Side-chain swaps in a minibinder against the hydrolase TatD

The target was the archaeal hydrolase TatD: METMIPVFDNHVHLQKKGENVNAAKRYERKGGKILNICNIPGEFRPSIDYFEEIYNETLSIADRVRKETSLTVLVTIGPYPVDALKSVEIIGKEKTEDLFLRATDYAGKLVQNGMAHAIGEIGRPHFNVDEDLWEFSNSLLEKQIAIAKDYDSPVILHTESATKETFMEISRMGEKVGFKRWKMIKHYSPPFILEEENYGIFPSIISSRDNIRQAIMKGTTFFMETDFLDDPMRRGAVMDIETVPKRYIMLQQEFPELFEKYVQDSKINILRIYGVEI

The starting minibinder was: KKKKRLFYLFSNFYAGDVPFILRFLDDEERRIFLAFIRAYDNGDDDRLAALAAAYGDDDPDYLWLRRRR

This is the structural model for those sequences.
């Protein structure tokens, strides 16, 4: 058998009530090989039990996907930034900080034990909040990055629509604690793949045709993702789980030499970031 | 800038968060966000495409642009 093309979607959300494993089977049928399954927040409760429940649901879905497909399955689990704002309204900032740092540490233990591969989504709100909540969110994120550093774990970042300044600010947080910036992954990234654009943060690019074309013309230091949301009641403005395989085909057809380099570099980056040999 | 932020917000929300998010939006932002949600909930693909073109990205691989009613 010739070298396998490691088709990798770095960010999907699967749910028990959605297509679940059948979405993963569609992805596999289209040529998908590696899939990062990320947790979804539920009805928030300000308790560590809430996080245990959402982490365990994602781990359970990942186990089922591994049993029913040939996919290599990565898992991302962690406390979602908008839940922190809900928590502040219920138990206040001090107790929220304590709870969310404990939830982050728990995710870190799951990564250390090999059950998960990254801590996320962590970050800050993607809508305007007052300066007080913004400062709280950034302070919490900085402390969460410090925890992830202690576990040598990648982080999957949720932020506002990313600008150069977004990347610069968060890269500085990583620098303060000696975080490997290439293990800070910006989820739903624009094609800011150059170091002068992302300050060393690794972009996981939302895989529209334009984004992927712009990215490959600049280099190969990126992952692709769909942010597929498996919600039977609301599908949101996300891409179908079959999209990343289509982008690999597009690159192979339109940029064959760059595509070959991208395939090689992707294997290296998956190993460096997630510790998984493809 | 405000337009791209709203498109990003619509691309990155969970159904259970909508009442919470609405409390942080100004009147214009709320109107536009609700227009997205209403068009999506009604299966109005033409209106979703128009909103996507006006505020961001209209790549047909987005699930909500490909919805059928």
């Amino acid at each position: 058998m010739e070298t396998m093309i490691p088709v990798f979607d770095n960010h999907v959300h699967l749910q028990k009530k959605g297509e679940n494993v059948n979405a993963a089977k569609r992805y596999e049928r289209k040529g998908g090989k590696i899939l990062n399954i990320c947790n979804i927040p539920g009805e928030f409760r300000p308790s560590i039990d809430y996080f245990e429940e959402i982490y365990n649901e994602t781990l359970s879905i990942a186990d089922r996907v591994r049993k029913e497909t040939s996919l290599t399955v990565l898992v991302t689990i962690g406390p979602y930034p908008v839940d922190a704002l809900k928590s502040v309204e219920i138990i206040g900032k001090e107790k929220t900080e304590d709870l969310f740092l404990r939830a982050t540490d728990y995710a870190g233990k799951l990564v250390q034990n090999g059950m998960a591969h990254a801590i996320g989504e962590i970050g800050r709100p993607h809508f305007n909040v007052d300066e007080d909540l913004w400062e709280f969110s950034n302070s919490l994120l900085e402390k969460q990055i410090a925890i992830a550093k202690d576990y040598d774990s990648p982080v999957i970042l949720h932020t506002e629509s990313a600008t150069k300044e977004t990347f610069m600010e968060i890269s500085r947080m990583g620098e303060k604690v000696g975080f490997k910036r290439w293990k800070m992954i910006k989820h739903y990234s624009p094609p800011f793949i150059l170091e002068e654009e992302n300050y060393g943060i690794f972009p996981s690019i939302i895989s529209s045709r334009d984004n992927i074309r712009q990215a490959i013309m600049k280099g190969t230091t990126f992952f692709m993702e769909t942010d597929f949301l498996d919600d039977p009641m609301r599908r949101g403005a996300v891409m179908d789980i079959e999209t990343v395989p289509k982008r690999y085909i597009m690159l192979q057809q339109e940029f064959p030499e760059l595509f070959e380099k991208y395939v090689q570099d992707s294997k290296i980056n998956i190993l460096r970031i997630y510790g998984v040999e493809i | 800038k405000k337009k791209k932020r709203l498109f990003y917000l619509f691309s990155n929300f969970y159904a259970g968060d909508v009442p919470f998010i609405l409390r942080f939006l100004d009147d214009e932002e709320r109107r536009i966000f609700l227009a997205f949600i209403r068009a999506y909930d009604n299966g109005d693909d033409d209106r979703l495409a128009a909103l996507a073109a006006a505020y961001g990205d209209d790549d047909p691989d987005y699930l909500w642009l490909r919805r059928r009613r």

All structures and binding outcomes described here were computed, not measured.

The first design put D59H into the starting binder, which served as the template. Relative to that template, it was predicted to bind worse. The binder's loop residue D59 had formed salt bridges with target R209 and R247 and a hydrogen bond to the R209 backbone. Histidine kept no lasting contact, and the pose shifted. A mostly neutral ring was presumably a poor substitute for a carboxylate beside arginines.

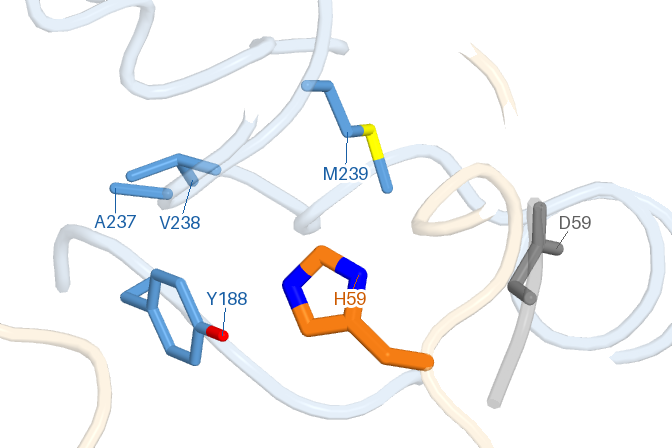
D59H near target Y188, A237, V238 and M239, with the old binder overlaid on the new pose, the old side chain gray, the new one orange and target residues blue. Only one of the repeated predictions is pictured each time, with dashes for its possible hydrogen bonds; the description keeps to bonds found in a majority of the models.

The model suggested that F20A with L63W left affinity lower than before. In the binder's second helix, F20 had rested against target V82, L85, K86 and E89, whereas alanine touched only F127. In the fifth helix, W63 kept the backbone hydrogen bond to target V238 but traded F228, M239 and D240 for R234, G236 and A237. Either the lost aromatic surface or the added bulk could have been responsible.

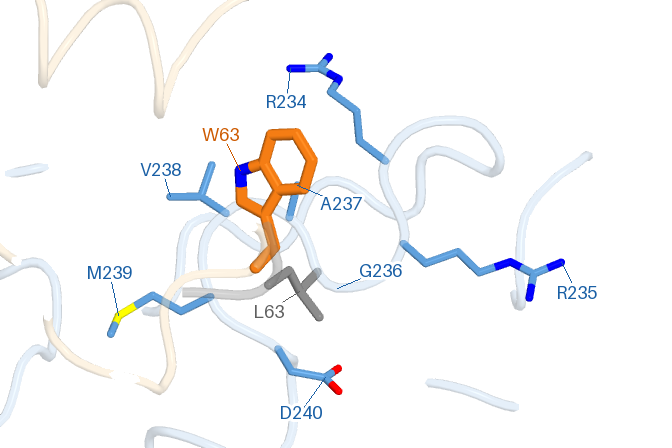
L63W beside target residues R234 through D240.

Versus the template, the S11V variant was predicted to be the weaker binder. Serine, in the binder's first helix, had hydrogen-bonded to target Y188. Valine still touched that residue but had no polar group to offer its hydroxyl, which likely explained the loss.

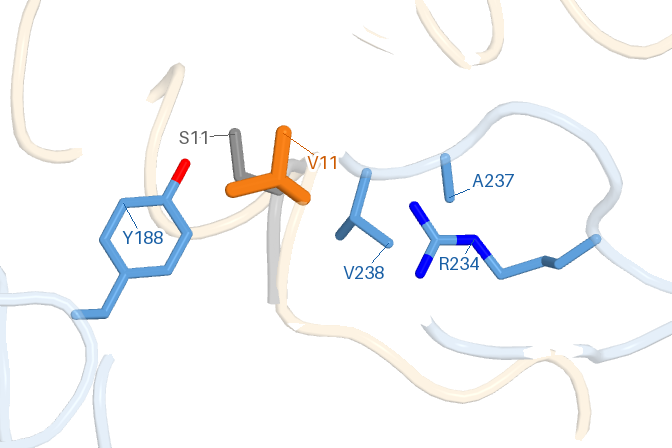
S11V with target Y188, R234, A237 and V238.

With A15Q, the binder was expected to bind about as well as the template. Alanine in the second helix had sat against target R234, while glutamine only grazed D231 and R234. The longer polar side chain apparently found little to hold, and the template was kept.

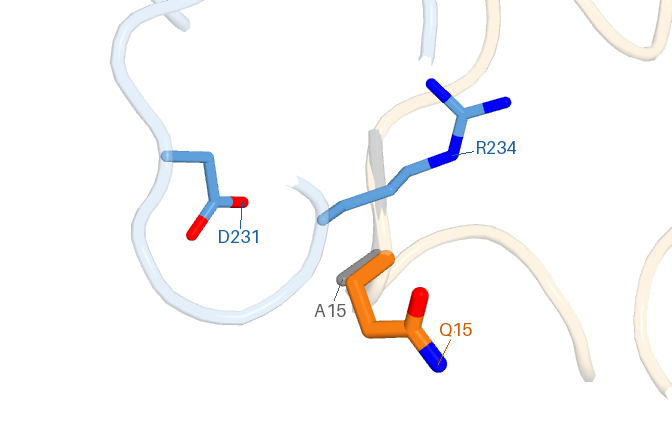
A15Q with target D231 and R234.

Modelling L9E together with D59A gave lower affinity than before. Binder L9, in the first helix, had leaned on the rings of target H126 and F127, and glutamate lay against Y188 instead. Alanine at 59 gave up the salt bridges to the target's arginines, and the pose moved. Removing a nonpolar contact and a charge pair at once left the blame shared.

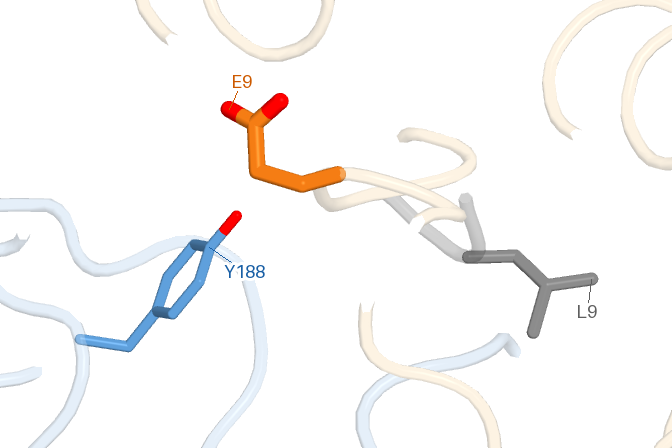
L9E and target Y188, with the old binder overlaid on the new pose.

Against the template, the Y14I variant was computed to be an equally good binder. Tyrosine, in the loop after the first helix, had contacted target I40, P41, Y80 and L229. Isoleucine reached only P41 and Y80, so a smaller hydrophobic group seemed sufficient in this largely nonpolar pocket. The template stayed unchanged.

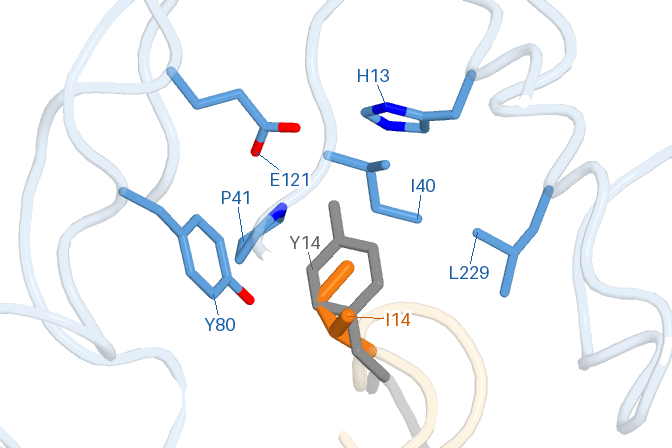
Y14I among target H13, I40, P41, Y80, E121 and L229.

Relative to the template, a design combining Y8F, D17E and D61N was predicted to bind worse. In the first helix, F8 preserved tyrosine's ring contacts but lost its hydrogen bonds to target K186 and the T159 backbone. E17 exchanged a salt bridge with target K86 for a hydrogen bond to Y80. In the loop, neutral N61 turned to target Y188 and V238, abandoning salt bridges with R209, K246 and R247. Each swap removed a polar pairing, so any could have contributed.

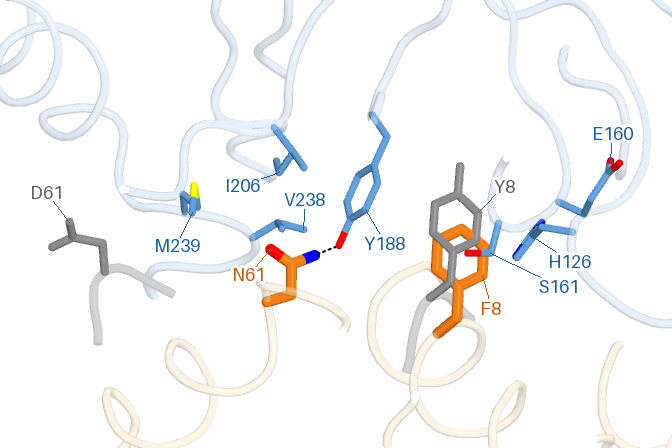
Y8F and D61N with target H126, E160, S161, Y188, I206, V238 and M239.

The model suggested that Y8F, L9I and D61A together left affinity below the template's. I9 retained leucine's contacts with target H126 and F127. F8 again lacked the hydroxyl's bonds, A61 merely brushed target Y188, and the pose shifted. This design and the previous one pointed toward the hydroxyl at 8, the charge at 61, or both, without separating them.

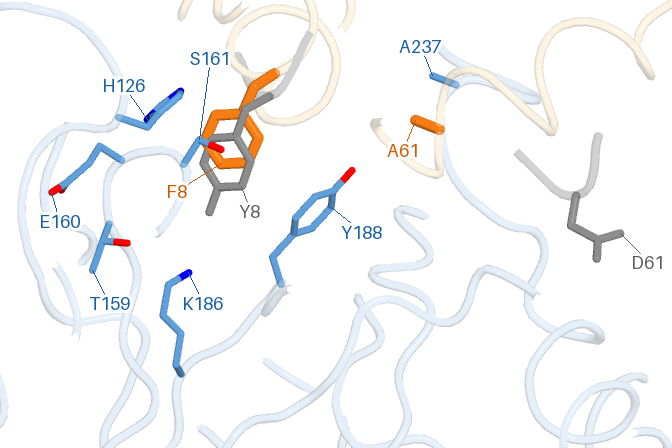
Y8F and D61A with target H126, T159, E160, S161, K186, Y188 and A237.

Versus the template, the S11N variant was predicted to be the stronger binder. Asparagine maintained the hydrogen bond to target Y188 and also reached V238. Taken with S11V, this suggested that the position needed a polar group and benefited from a little more length. The S11N design became the template.

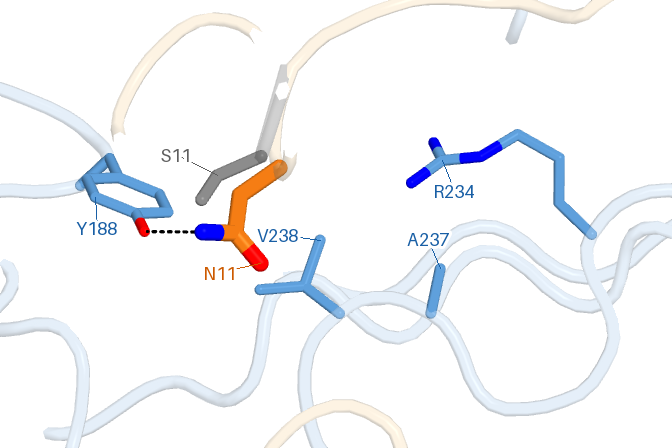
S11N with target Y188, R234, A237 and V238.

Compared with this template, F13T with Y14W was expected to bind better. Binder F13 had lain against target R234, whereas the small, polar threonine hydrogen-bonded to H126. W14 kept all of tyrosine's pocket contacts and extended to target H13. Either gain may have helped, and the result came despite binder D59 losing its salt bridges as D61 took over the bond to the target's R209 backbone. Both swaps were carried forward.

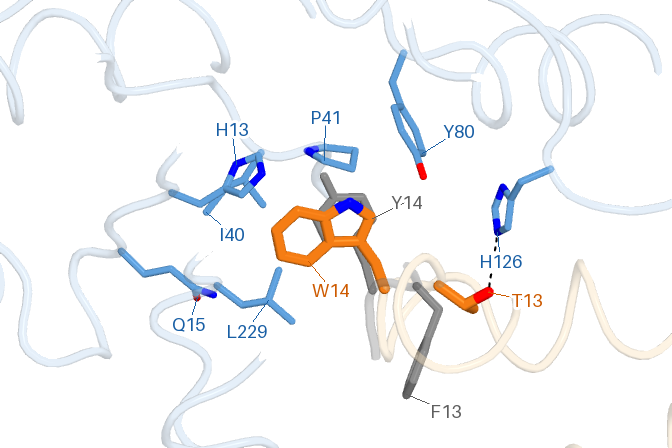
Y14W and F13T with target H13, Q15, I40, P41, Y80, H126 and L229.

Modelling N12G with F24N gave far lower affinity than before. Binder N12 had nestled against target H126 and Y188, with a backbone hydrogen bond to H126, while glycine made only glancing contacts. F24, in the second helix, had covered target F127, V129 and L133, of which asparagine retained just F127. The pair thinned two parts of the interface, and glycine may also have loosened the first helix.

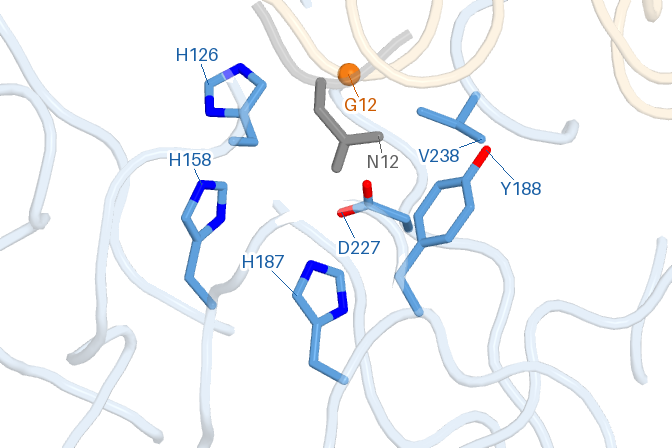
N12G with target H126, H158, H187, Y188, D227 and V238.

Against the template, the variant carrying K1M, R5E and E28D was computed to be the stronger binder. Lysine at the binder's N-terminus had found no steady partner, but methionine settled against target F127, a suitable surface for a nonpolar chain. Position 5 exchanged a hydrogen bond to target N128 for contact with S161. Residue 28 stayed off the interface in both forms. No swap could be credited alone, and all three entered the template.

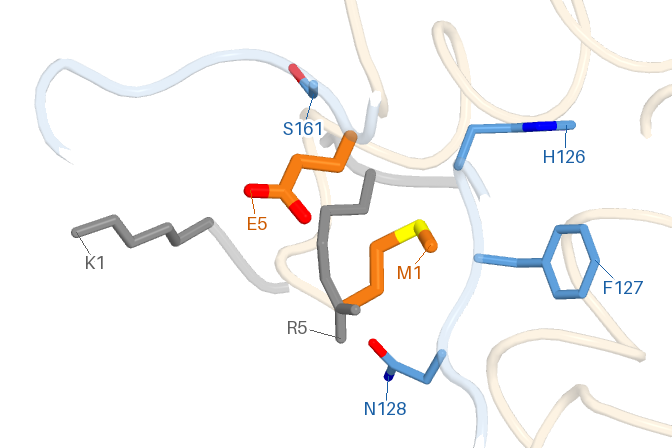
R5E and K1M with target H126, F127, N128 and S161.

Relative to the updated template, F7E was predicted to bind about the same. Neither side chain at this first-helix position engaged the target consistently, which may be why so different a residue was tolerated. Binder Y8 lost its hydrogen bond to target K186 without evident cost. The swap was not retained.

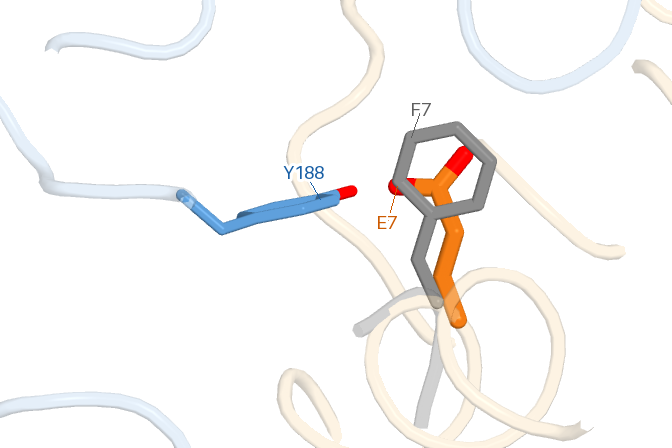
F7E and target Y188.

The model suggested that F10L left affinity lower than before. Leucine preserved the backbone hydrogen bond to target R234 but lost the side-chain contact with it. A flat aromatic ring plausibly suited the arginine better than a branched aliphatic group did. Binder M1 and E5 also lost their contacts.

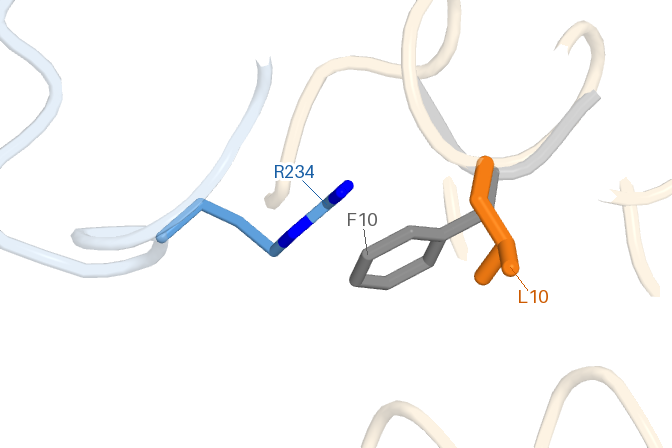
F10L beside target R234.

Versus the template, the variant with T13Q and R23Y was predicted to be the weaker binder. Glutamine kept the backbone bond to target R234 but not threonine's hydrogen bond to H126. In the second helix, tyrosine found nothing to replace the salt bridge between binder R23 and target E89. Either polar loss could have accounted for the decline.

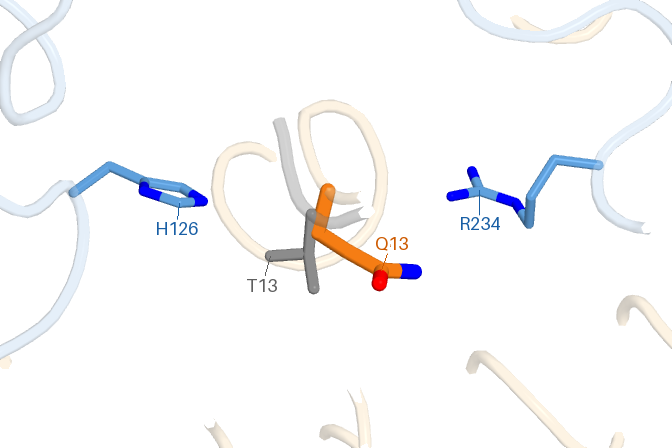
T13Q with target H126 and R234.

With T13I, W14F and I21Y, the binder was expected to bind far worse than the template. I13 rested against target R234 and could not supply threonine's hydrogen bond to H126. F14 touched the same pocket residues as tryptophan, while the bulkier Y21 added target V82 and H126 to its F127 contact. Nearby, binder N12 lost its backbone bond to target Y80 and its side-chain contact with H126. Crowding was possible, but the contacts did not fully explain so large a drop.

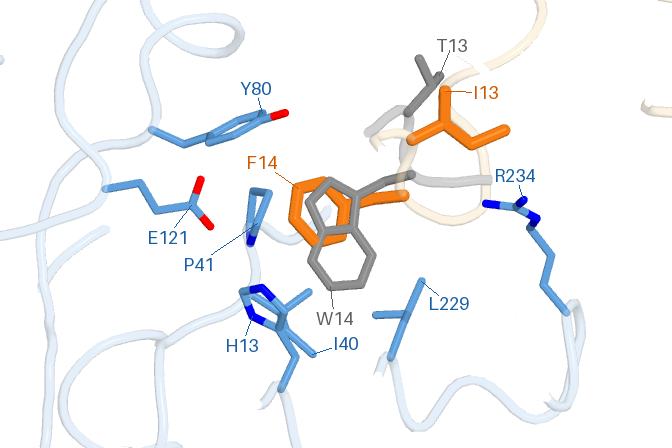
W14F and T13I with target H13, I40, P41, Y80, E121, L229 and R234.

Modelling M1K with N12L gave lower affinity than before. Restoring lysine removed the binder's N-terminal contact with target F127. L12 touched target H126, H158 and Y188, but the backbone hydrogen bonds to Y80 and H126 disappeared. Asparagine may have positioned this stretch of backbone better, although neither swap at 12 was made alone.

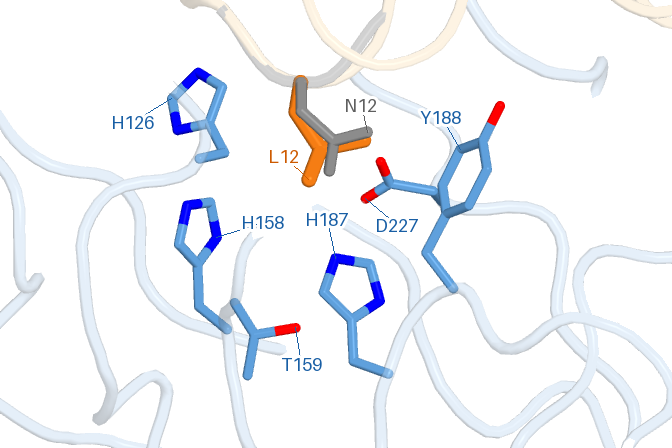
N12L with target H126, H158, T159, H187, Y188 and D227.

The best design overall was the template that carried K1M, R5E, S11N, F13T, Y14W and E28D. It had a confidently modelled interface and was predicted to bind far better than the starting binder.

Its sequence was: MKKKELFYLFNNTWAGDVPFILRFLDDDERRIFLAFIRAYDNGDDDRLAALAAAYGDDDPDYLWLRRRR

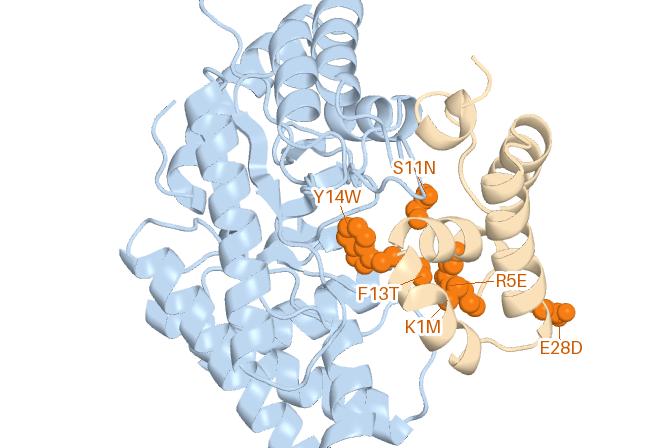
The final complex, with the target pale blue, the binder pale orange and the side chains that differ from the start shown as orange spheres.

The predictions favored a binder whose first helix and following loop combined aromatic contacts with short polar groups. The clearest single-swap evidence supported asparagine at 11, bonding to target Y188 while reaching V238, and phenylalanine at 10 against target R234. Combined swaps supported Y8 near target T159 and K186, N12 against H126 and Y188, and T13 bonding to H126. Position 14 suited a hydrophobic group in the pocket around target P41 and Y80, with tryptophan in the best design. Positions 7 and 15 tolerated the polar replacements tried.

Around that center, the predictions favored acidic residues at 59 and 61 facing target R209, K246 and R247. With less certainty, they favored D17 and R23 pairing with target K86 and E89, phenylalanines at 20 and 24 covering the patches around V82 and F127, and methionine at 1 beside F127. They argued against neutralizing the acidic loop, shrinking those phenylalanines, or replacing the polar residues at 11 to 13 with nonpolar ones.